Changes to a nanobody at its interface with YqfC

Target, the putative sporulation protein YqfC from Eubacteriales (possibly one domain of it): MKQEGKGAMKRLPSLYKEAMNHAPFLQFNSNKEVTLDGCRGILEYQKEIIRVNTGAMIIAFKGRGLNIKCLTTSSVVIGGYITAVEFLR

Starting binder, a nanobody (VHH): QVQLAETGGGLVQPGGARTLSCAASESISSFLAMGWYRQAPGKPRELVAEIFSNGDTNYGDSLKGRFTISRDNAANTVNLQMNNLAPEDTALYYCNAKGNRGDRIYEYWGQGTQVTVSS

This is the structural model for those sequences.
């Protein structure tokens, strides 16, 4: 069952997450830090590339001095100098 | 499955030091990250320290350089050196490990070891 906001609020409740089980959410702080919600696995962890499985897609973060600042079973925070992000199916 | 066993807890006086060790039933090199969390009564569990497979470390904000995490591959342990302990460091300290199993991250917890800083 979906959740619908009353009064056409722009808040994105659990309905959005429920409908898009495999939809990652990324929040960048410039090109120095990204928070990825929807991380399922870390496929590659190198200073130049971190590849993350999110379920339906793989996200590759490319750059220099990349490091994991925080990791849970569903999220990752990546720091360093990010030069590219690729979305792969 | 993966077993994590903490040792080194106990009673310590303020200003004292203590080393916690976490032994794993699998090689610690197989994990993406291993580390320590703590939970004081009435407070949420919080990160103390984490060490990643590439050697990078991450520390909780409240620790300000008093704690050091390290790996001992020969002993197959991850260790937490705690210095200048204070009553606010009293908590149940849990070992945690995160690893890739195929294309997923799995997380494992120890039973915890109590550290009590006496007043």
């Amino acid at each position: 069952m979906k959740q619908e906001g009353k009064g056409a609020m722009k808040r994105l409740p659990s309905l959005y997450k429920e409908a898009m089980n495999h939809a990652p959410f990324l929040q960048f702080n410039s090109n120095k830090e990204v928070t990825l919600d929807g991380c399922r696995g870390i496929l590659e962890y190198q200073k130049e590339i971190i590849r993350v499985n999110t379920g339906a897609m793989i996200i590759a973060f490319k750059g220099r001095g990349l490091n994991i600042k925080c990791l849970t079973t569903s999220s990752v925070v990546i720091g360093g100098y990010i030069t590219a992000v690729e979305f792969l199916r | 499955q993966v077993q994590l066993a903490e040792t080194g807890g106990g009673l310590v006086q303020p200003g004292g030091a203590r080393t916690l060790s976490c032994a794993a039933s699998e090689s610690i090199s197989s994990f993406l990250a291993m580390g320590w969390y703590r939970q004081a009564p009435g407070k949420p569990r919080e990160l103390v320290a984490e060490i990643f497979s590439n050697g990078d470390t991450n520390y909780g904000d409240s620790l300000k350089g008093r704690f050091t995490i390290s790996r001992d591959n020969a002993a197959n342990t991850v260790n937490l050196q705690m210095n200048n302990l204070a009553p606010e460091d009293t908590a149940l300290y849990y070992c945690n490990a995160k690893g890739n199993r195929g294309d997923r991250i799995y997380e494992y917890w120890g039973q915890g070891t109590q550290v009590t800083v006496s007043s």

The site lay mostly on the target's strands. It included the stretch from C39 to I42, the aromatic Y45, and the run from N67 to T73, which holds the hydrophobic I68 and L71. At the start, the binder's CDR1 touched target I42 and L71, CDR2 gathered around target Y45, and CDR3 lay along target R40 to I42. Numbering is sequential along each chain and follows no antibody scheme. All structures and effects on binding described here came from computation, not from experiment.

Trial 1. When K98R and R104H were introduced into CDR3, binding was predicted to weaken. Binder K98 had rested against target L71 and T72, while binder R104 had sat near the like charge of target R40. Removing that repulsion might have seemed useful, but the variant could not be placed reliably on the target, and neither mutation could be singled out. The starting design remained the current lead.

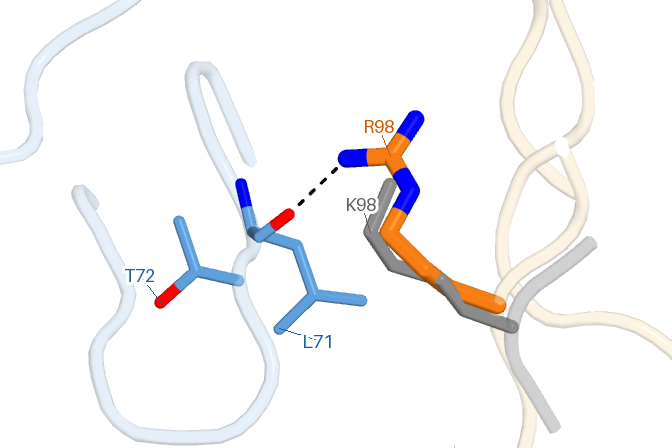
K98R beside target L71 and T72, with the old side chain in gray, the new one in orange and target residues in blue. Throughout, dashed lines are the polar contacts of just the one model drawn; only those that persist from model to model count as bonds in the text.

Trial 2. E107Q probably left the binder holding the target just as tightly, going by the prediction. This CDR3 glutamate had only grazed target T73, and the similarly sized, neutral glutamine settled against it. Neither the charge nor the closer contact seemed to matter much, and the mutation was not kept.

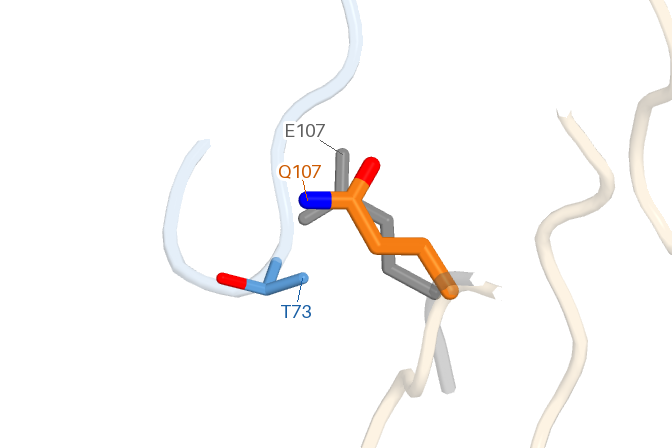
E107Q beside target T73.

Trial 3. Here N54M, in CDR2, greatly raised predicted binding. The asparagine had leaned on target Y45 and hydrogen-bonded to it, whereas the methionine only brushed target Q46, and the whole binder shifted. Binder A33 now met target Y45, and framework residues Y37 and L47 reached target N67. Binder F52 left target I68 and L71, and binder D56 lost its hydrogen bond to target Y45. The gain presumably came from the new seating, since the methionine itself touched so little. This variant became the current lead.

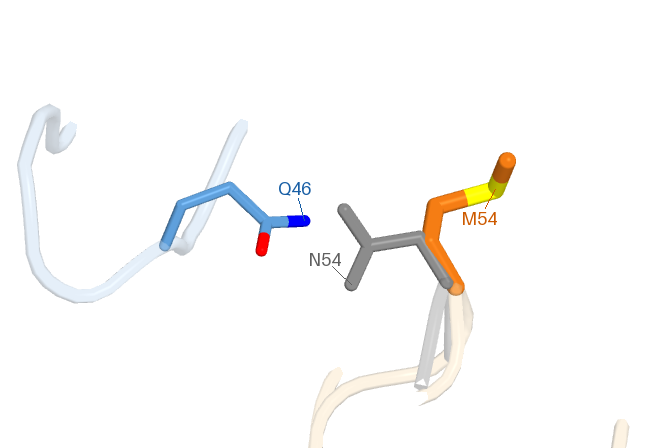
N54M near target Q46, with the old binder laid onto the new pose.

Trial 4. Once F52M was introduced into CDR2, the nanobody became a weaker binder in the model. The phenylalanine had covered target Y45, Q46 and K47. The methionine kept Q46 and K47 but let go of Y45, and a new contact between binder D56 and target K47 apparently did not make up for it. The current lead was unchanged.

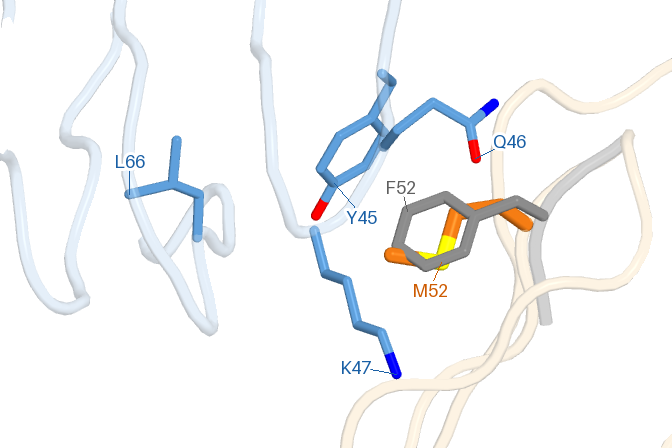
F52M among target Y45, Q46, K47 and L66.

Trial 5. For the complex, E50D in CDR2 was computed to be a roughly affinity-neutral change. The glutamate had hydrogen-bonded to target Y45 and N67, while the shorter aspartate made no lasting contact. The binder shifted, giving up the contacts of its A33, Y37 and L47, but its L32 reached target L71 and its F52 reached target I68 and K69. These gains may have offset the losses. The mutation was not carried forward.

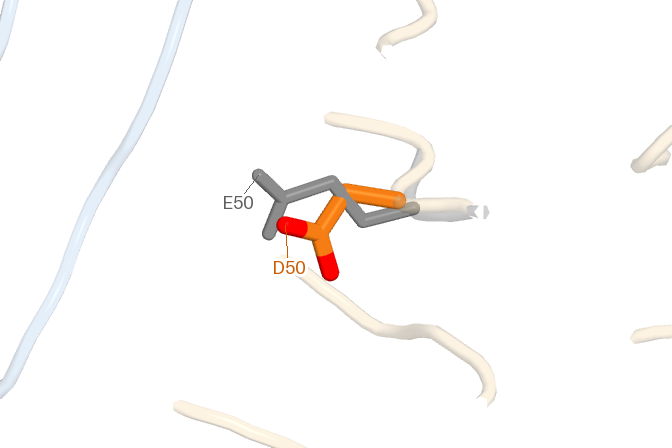
E50D, with the old binder laid onto the new pose and no target residue close enough to be drawn.

Trial 6. With F52M and I105L introduced together, binding was predicted to improve. In CDR3, the leucine kept the isoleucine's contacts with target C39, G41, I42 and L71, and added target T73, including a backbone-to-backbone hydrogen bond. This time binder M52 stayed against target Y45. Binder D56 gained a hydrogen bond to the backbone of target K47 and binder D103 met target R40, while several links to target N67 disappeared.

Because F52M alone had been unfavorable, the leucine evidently made the difference in this pair, perhaps because branching farther from the backbone let the loop settle differently. I105L was not tested without M52. Both mutations entered the current lead.

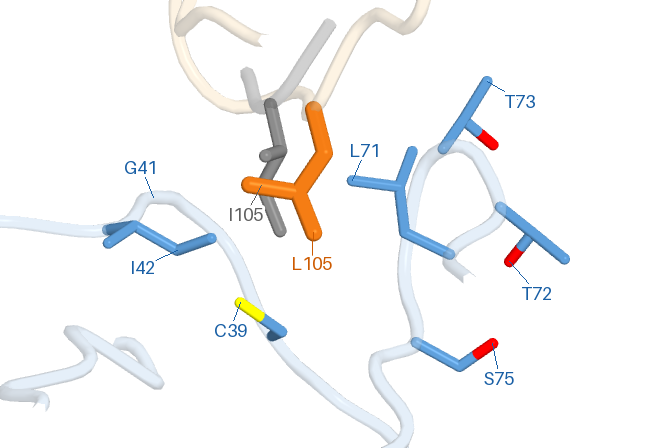
I105L among target C39, G41, I42, L71, T72, T73 and S75.

Trial 7. L32F, in CDR1, probably left the binder gripping the target far more tightly, according to the model. The leucine had touched only target I42, but the phenylalanine spanned target I42, Y45 and I68. A broad, flat ring plausibly covered this hydrophobic patch better, outweighing the contact that binder L105 lost with target I42. The current lead now included F32.

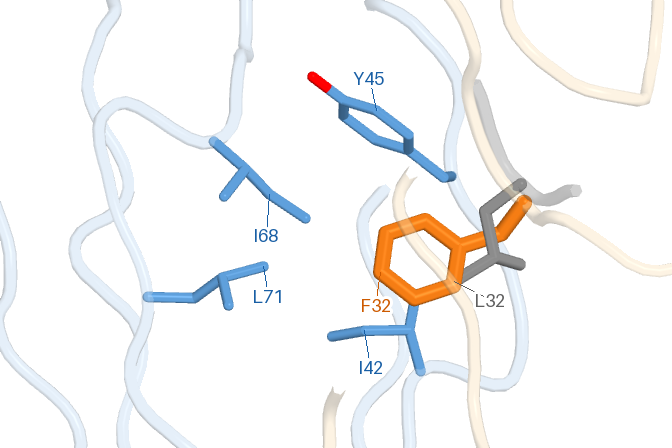
L32F among target I42, Y45, I68 and L71.

Trial 8. Here N58K in CDR2 and D103Q in CDR3 together kept predicted binding about steady. The lysine lay against target N67, which the asparagine had hardly reached. The glutamine stayed against target R40 but could not form the aspartate's salt bridge. Either both effects were small or they cancelled, and neither mutation was kept.

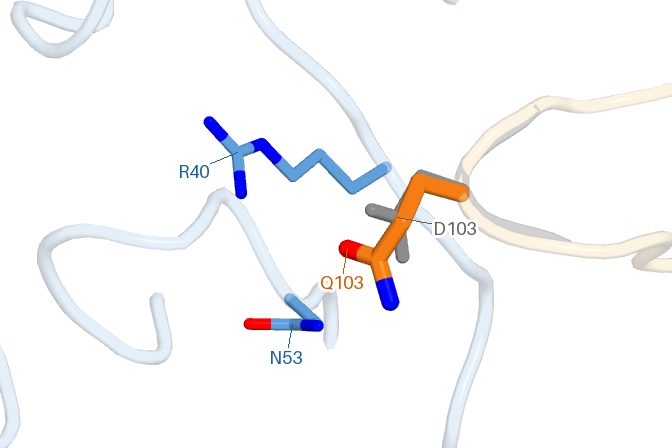
D103Q near target R40 and N53.

Trial 9. Once L105A was introduced, the nanobody was expected to be a weaker binder. The alanine still touched target G41 and L71 but lost target C39 and T73, and its backbone hydrogen bond moved from target T73 to R40. Binder D103 and R104 gained contacts around target G41 and R40, though this brought the arginines close together. Binder F32 lost target I68, and binder N100 drew back from target G41 and I42. A methyl group was probably too small to hold CDR3 in place, and the current lead kept its leucine.

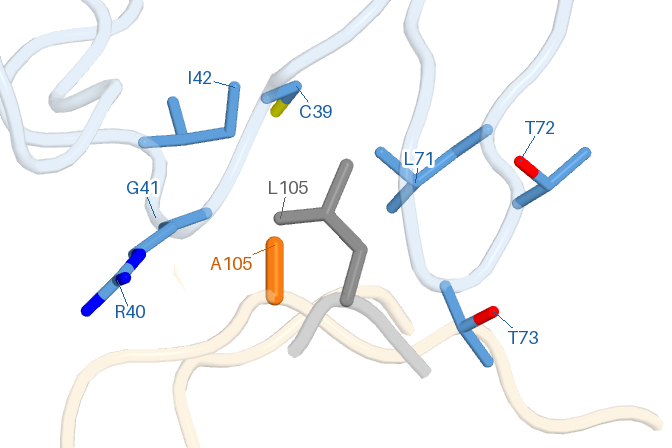
L105A among target C39, R40, G41, I42, L71, T72 and T73.

Trial 10. D103Y came out of the modelling as an essentially affinity-neutral change. The tyrosine rested against target R40 without a salt bridge. Together with trial 8, this suggested that the charge pair added little, as is common where water competes for the charges. The current lead retained D103.

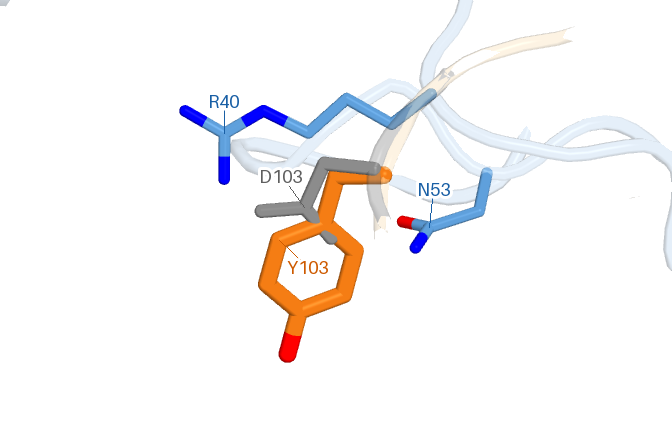
D103Y near target R40 and N53.

Trial 11. When R104D was introduced, predicted binding weakened sharply. The arginine had lain against target T73. The aspartate only skimmed target R40 and N53, and the binder adopted a different pose. An acid might have looked like a good partner for target R40, but no salt bridge appeared. The lost contact alone hardly explained so large a drop, so the arginine may have helped maintain the binder's orientation. It stayed in the current lead.

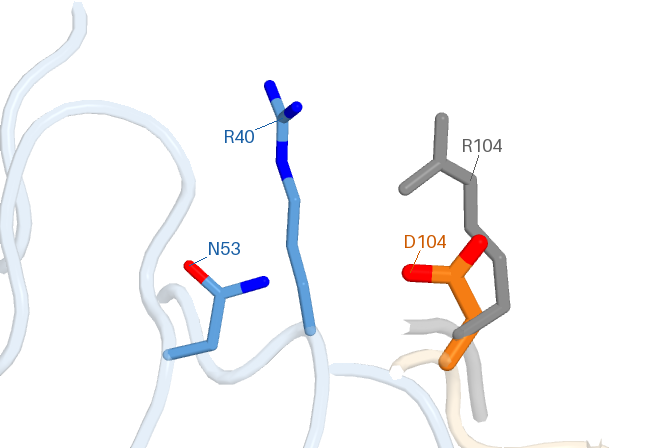
R104D near target R40 and N53, with the old binder laid onto the new pose.

Trial 12. N58Y probably left the binder attached about as tightly as before, by the computed estimate. The larger ring reached target N67, as the lysine had in trial 8, but extra contact with this polar residue seemed to be worth little. The mutation was dropped.

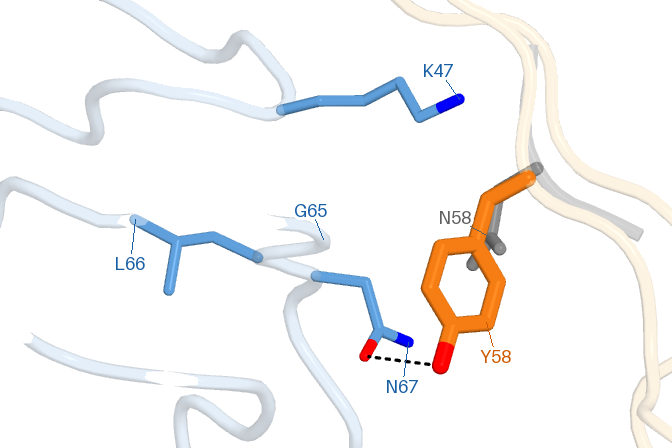
N58Y near target K47, G65, L66 and N67.

Trial 13. Here D56V and N58G, both in CDR2, greatly lowered predicted binding. Binder D56 had touched target K47 and hydrogen-bonded to its backbone, despite the nearby negative charge of target E48. Binder N58 had made little contact. No dependable pose emerged for the variant. Valine cannot make that side-chain hydrogen bond and glycine may have loosened the backbone, but the effects could not be separated. The current lead stood.

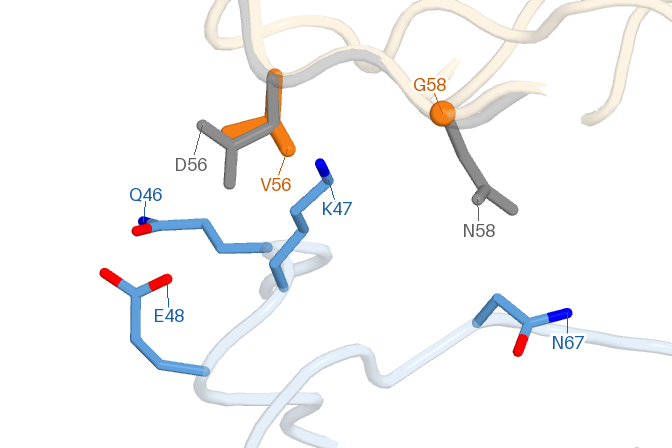
D56V and N58G near target Q46, K47, E48 and N67, with the variant laid onto the earlier design's pose.

Trial 14. Once E107D was introduced, the nanobody was neither a clearly tighter nor a clearly weaker binder in the model. The aspartate sat against target L71, which the glutamate had only grazed, and binder D103 lost its salt bridge to target R40. That bridge again looked dispensable. The mutation was not adopted.

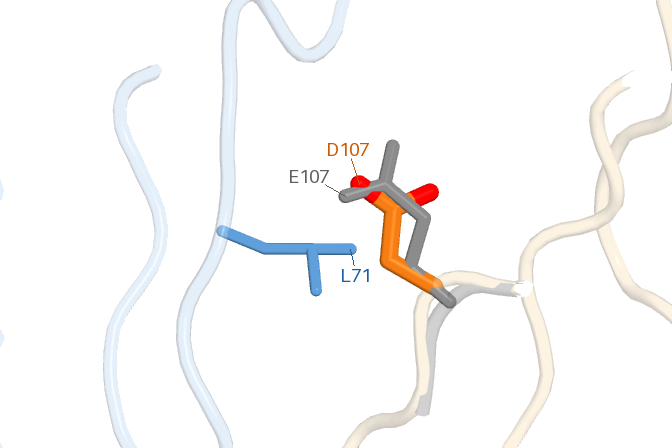
E107D beside target L71.

Trial 15. The CDR3 pair Y106K and E107D was computed to be an affinity-reducing change. Binder D107 again met target L71, while tyrosine and lysine at position 106 were both only marginally in touch with it. Since E107D alone had been neutral, Y106K was the likely cause. The contacts did not explain why, although the ring may have supported the loop's shape. Neither mutation was kept.

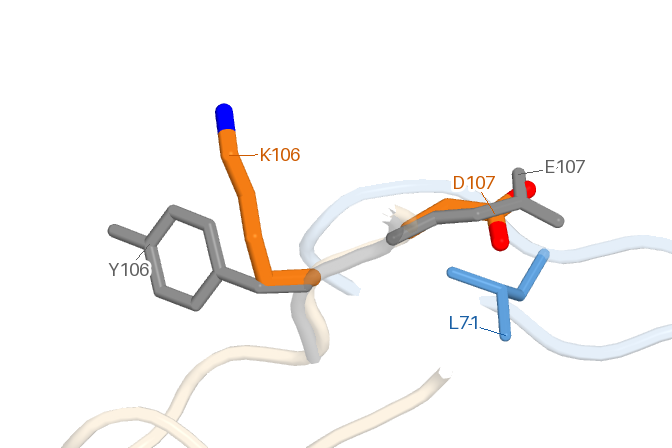
E107D and Y106K near target L71.

Trial 16. With F32L and R104W introduced, binding was predicted to fall steeply. Binder L32 kept target I42 but gave up target Y45 and I68. The tryptophan touched target T73 and S74, and binder L105 regained target I42. Undoing the large gain of trial 7 could account for the drop, but R104W was never tested alone, so its share was unknown. The current lead was retained.

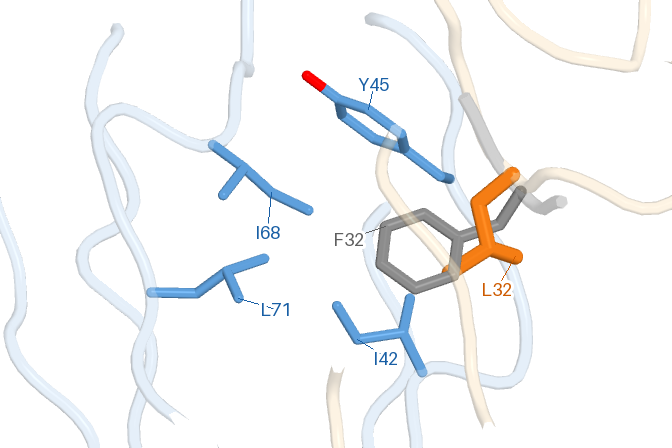
F32L among target I42, Y45, I68 and L71.

Trial 17. N58D probably left the binder's hold on the target about the same, as modelled. The aspartate formed a hydrogen bond to target N67, which the asparagine had scarcely contacted. Like the ring in trial 12, this added contact brought no clear benefit, and it was not carried forward.

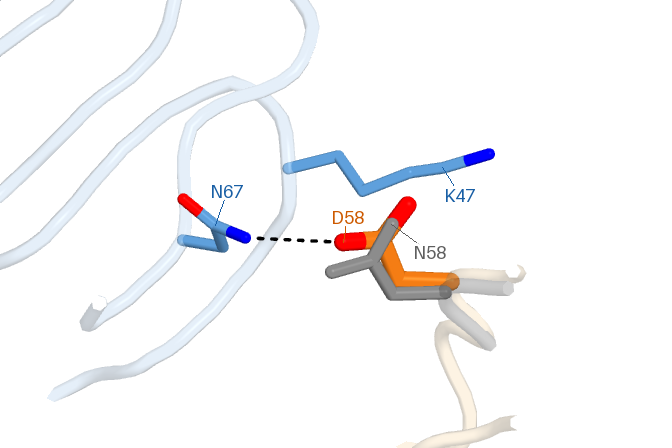
N58D near target K47 and N67.

The best design overall came from trial 7 and carried L32F, F52M, N54M and I105L. Its interface was modelled with confidence, and it was predicted to bind far better than the starting design.

Final binder: QVQLAETGGGLVQPGGARTLSCAASESISSFFAMGWYRQAPGKPRELVAEIMSMGDTNYGDSLKGRFTISRDNAANTVNLQMNNLAPEDTALYYCNAKGNRGDRLYEYWGQGTQVTVSS

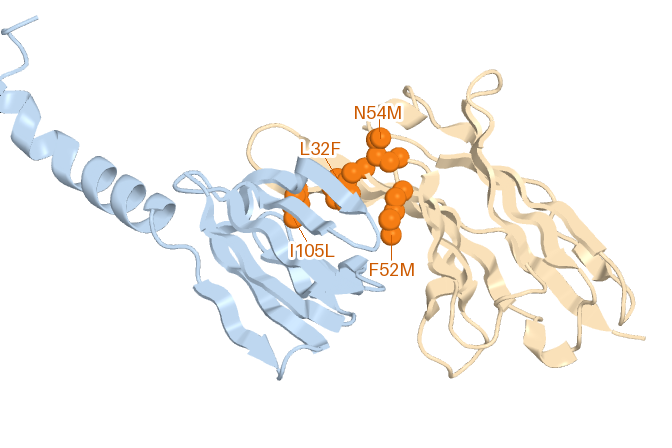
The whole final complex, with the target in pale blue, the binder in pale orange and the side chains that differ from the start as orange spheres.

For this target, the predictions favored hydrophobic coverage in two places: an aromatic ring at binder position 32 across target I42, Y45 and I68, and a leucine at binder position 105 against target C39, G41, L71 and T73. In CDR2, they favored methionine at 54, apparently for the pose it allowed, and a side chain at 52 that stayed against target Y45, which methionine did only alongside L105. Around this core, the best design kept binder E50 hydrogen-bonded to target Y45, D56 to the backbone of target K47, and N100 to the backbone of target I42.

The predictions argued against shrinking binder positions 32 or 105, putting aspartate at 104, or trading Y106 for lysine. The pairs K98R with R104H and D56V with N58G were also disfavored. Binder positions 58, 103 and 107 tolerated several substitutions, but neither extra contact with target N67 nor the salt bridge to target R40 offered a clear predicted advantage.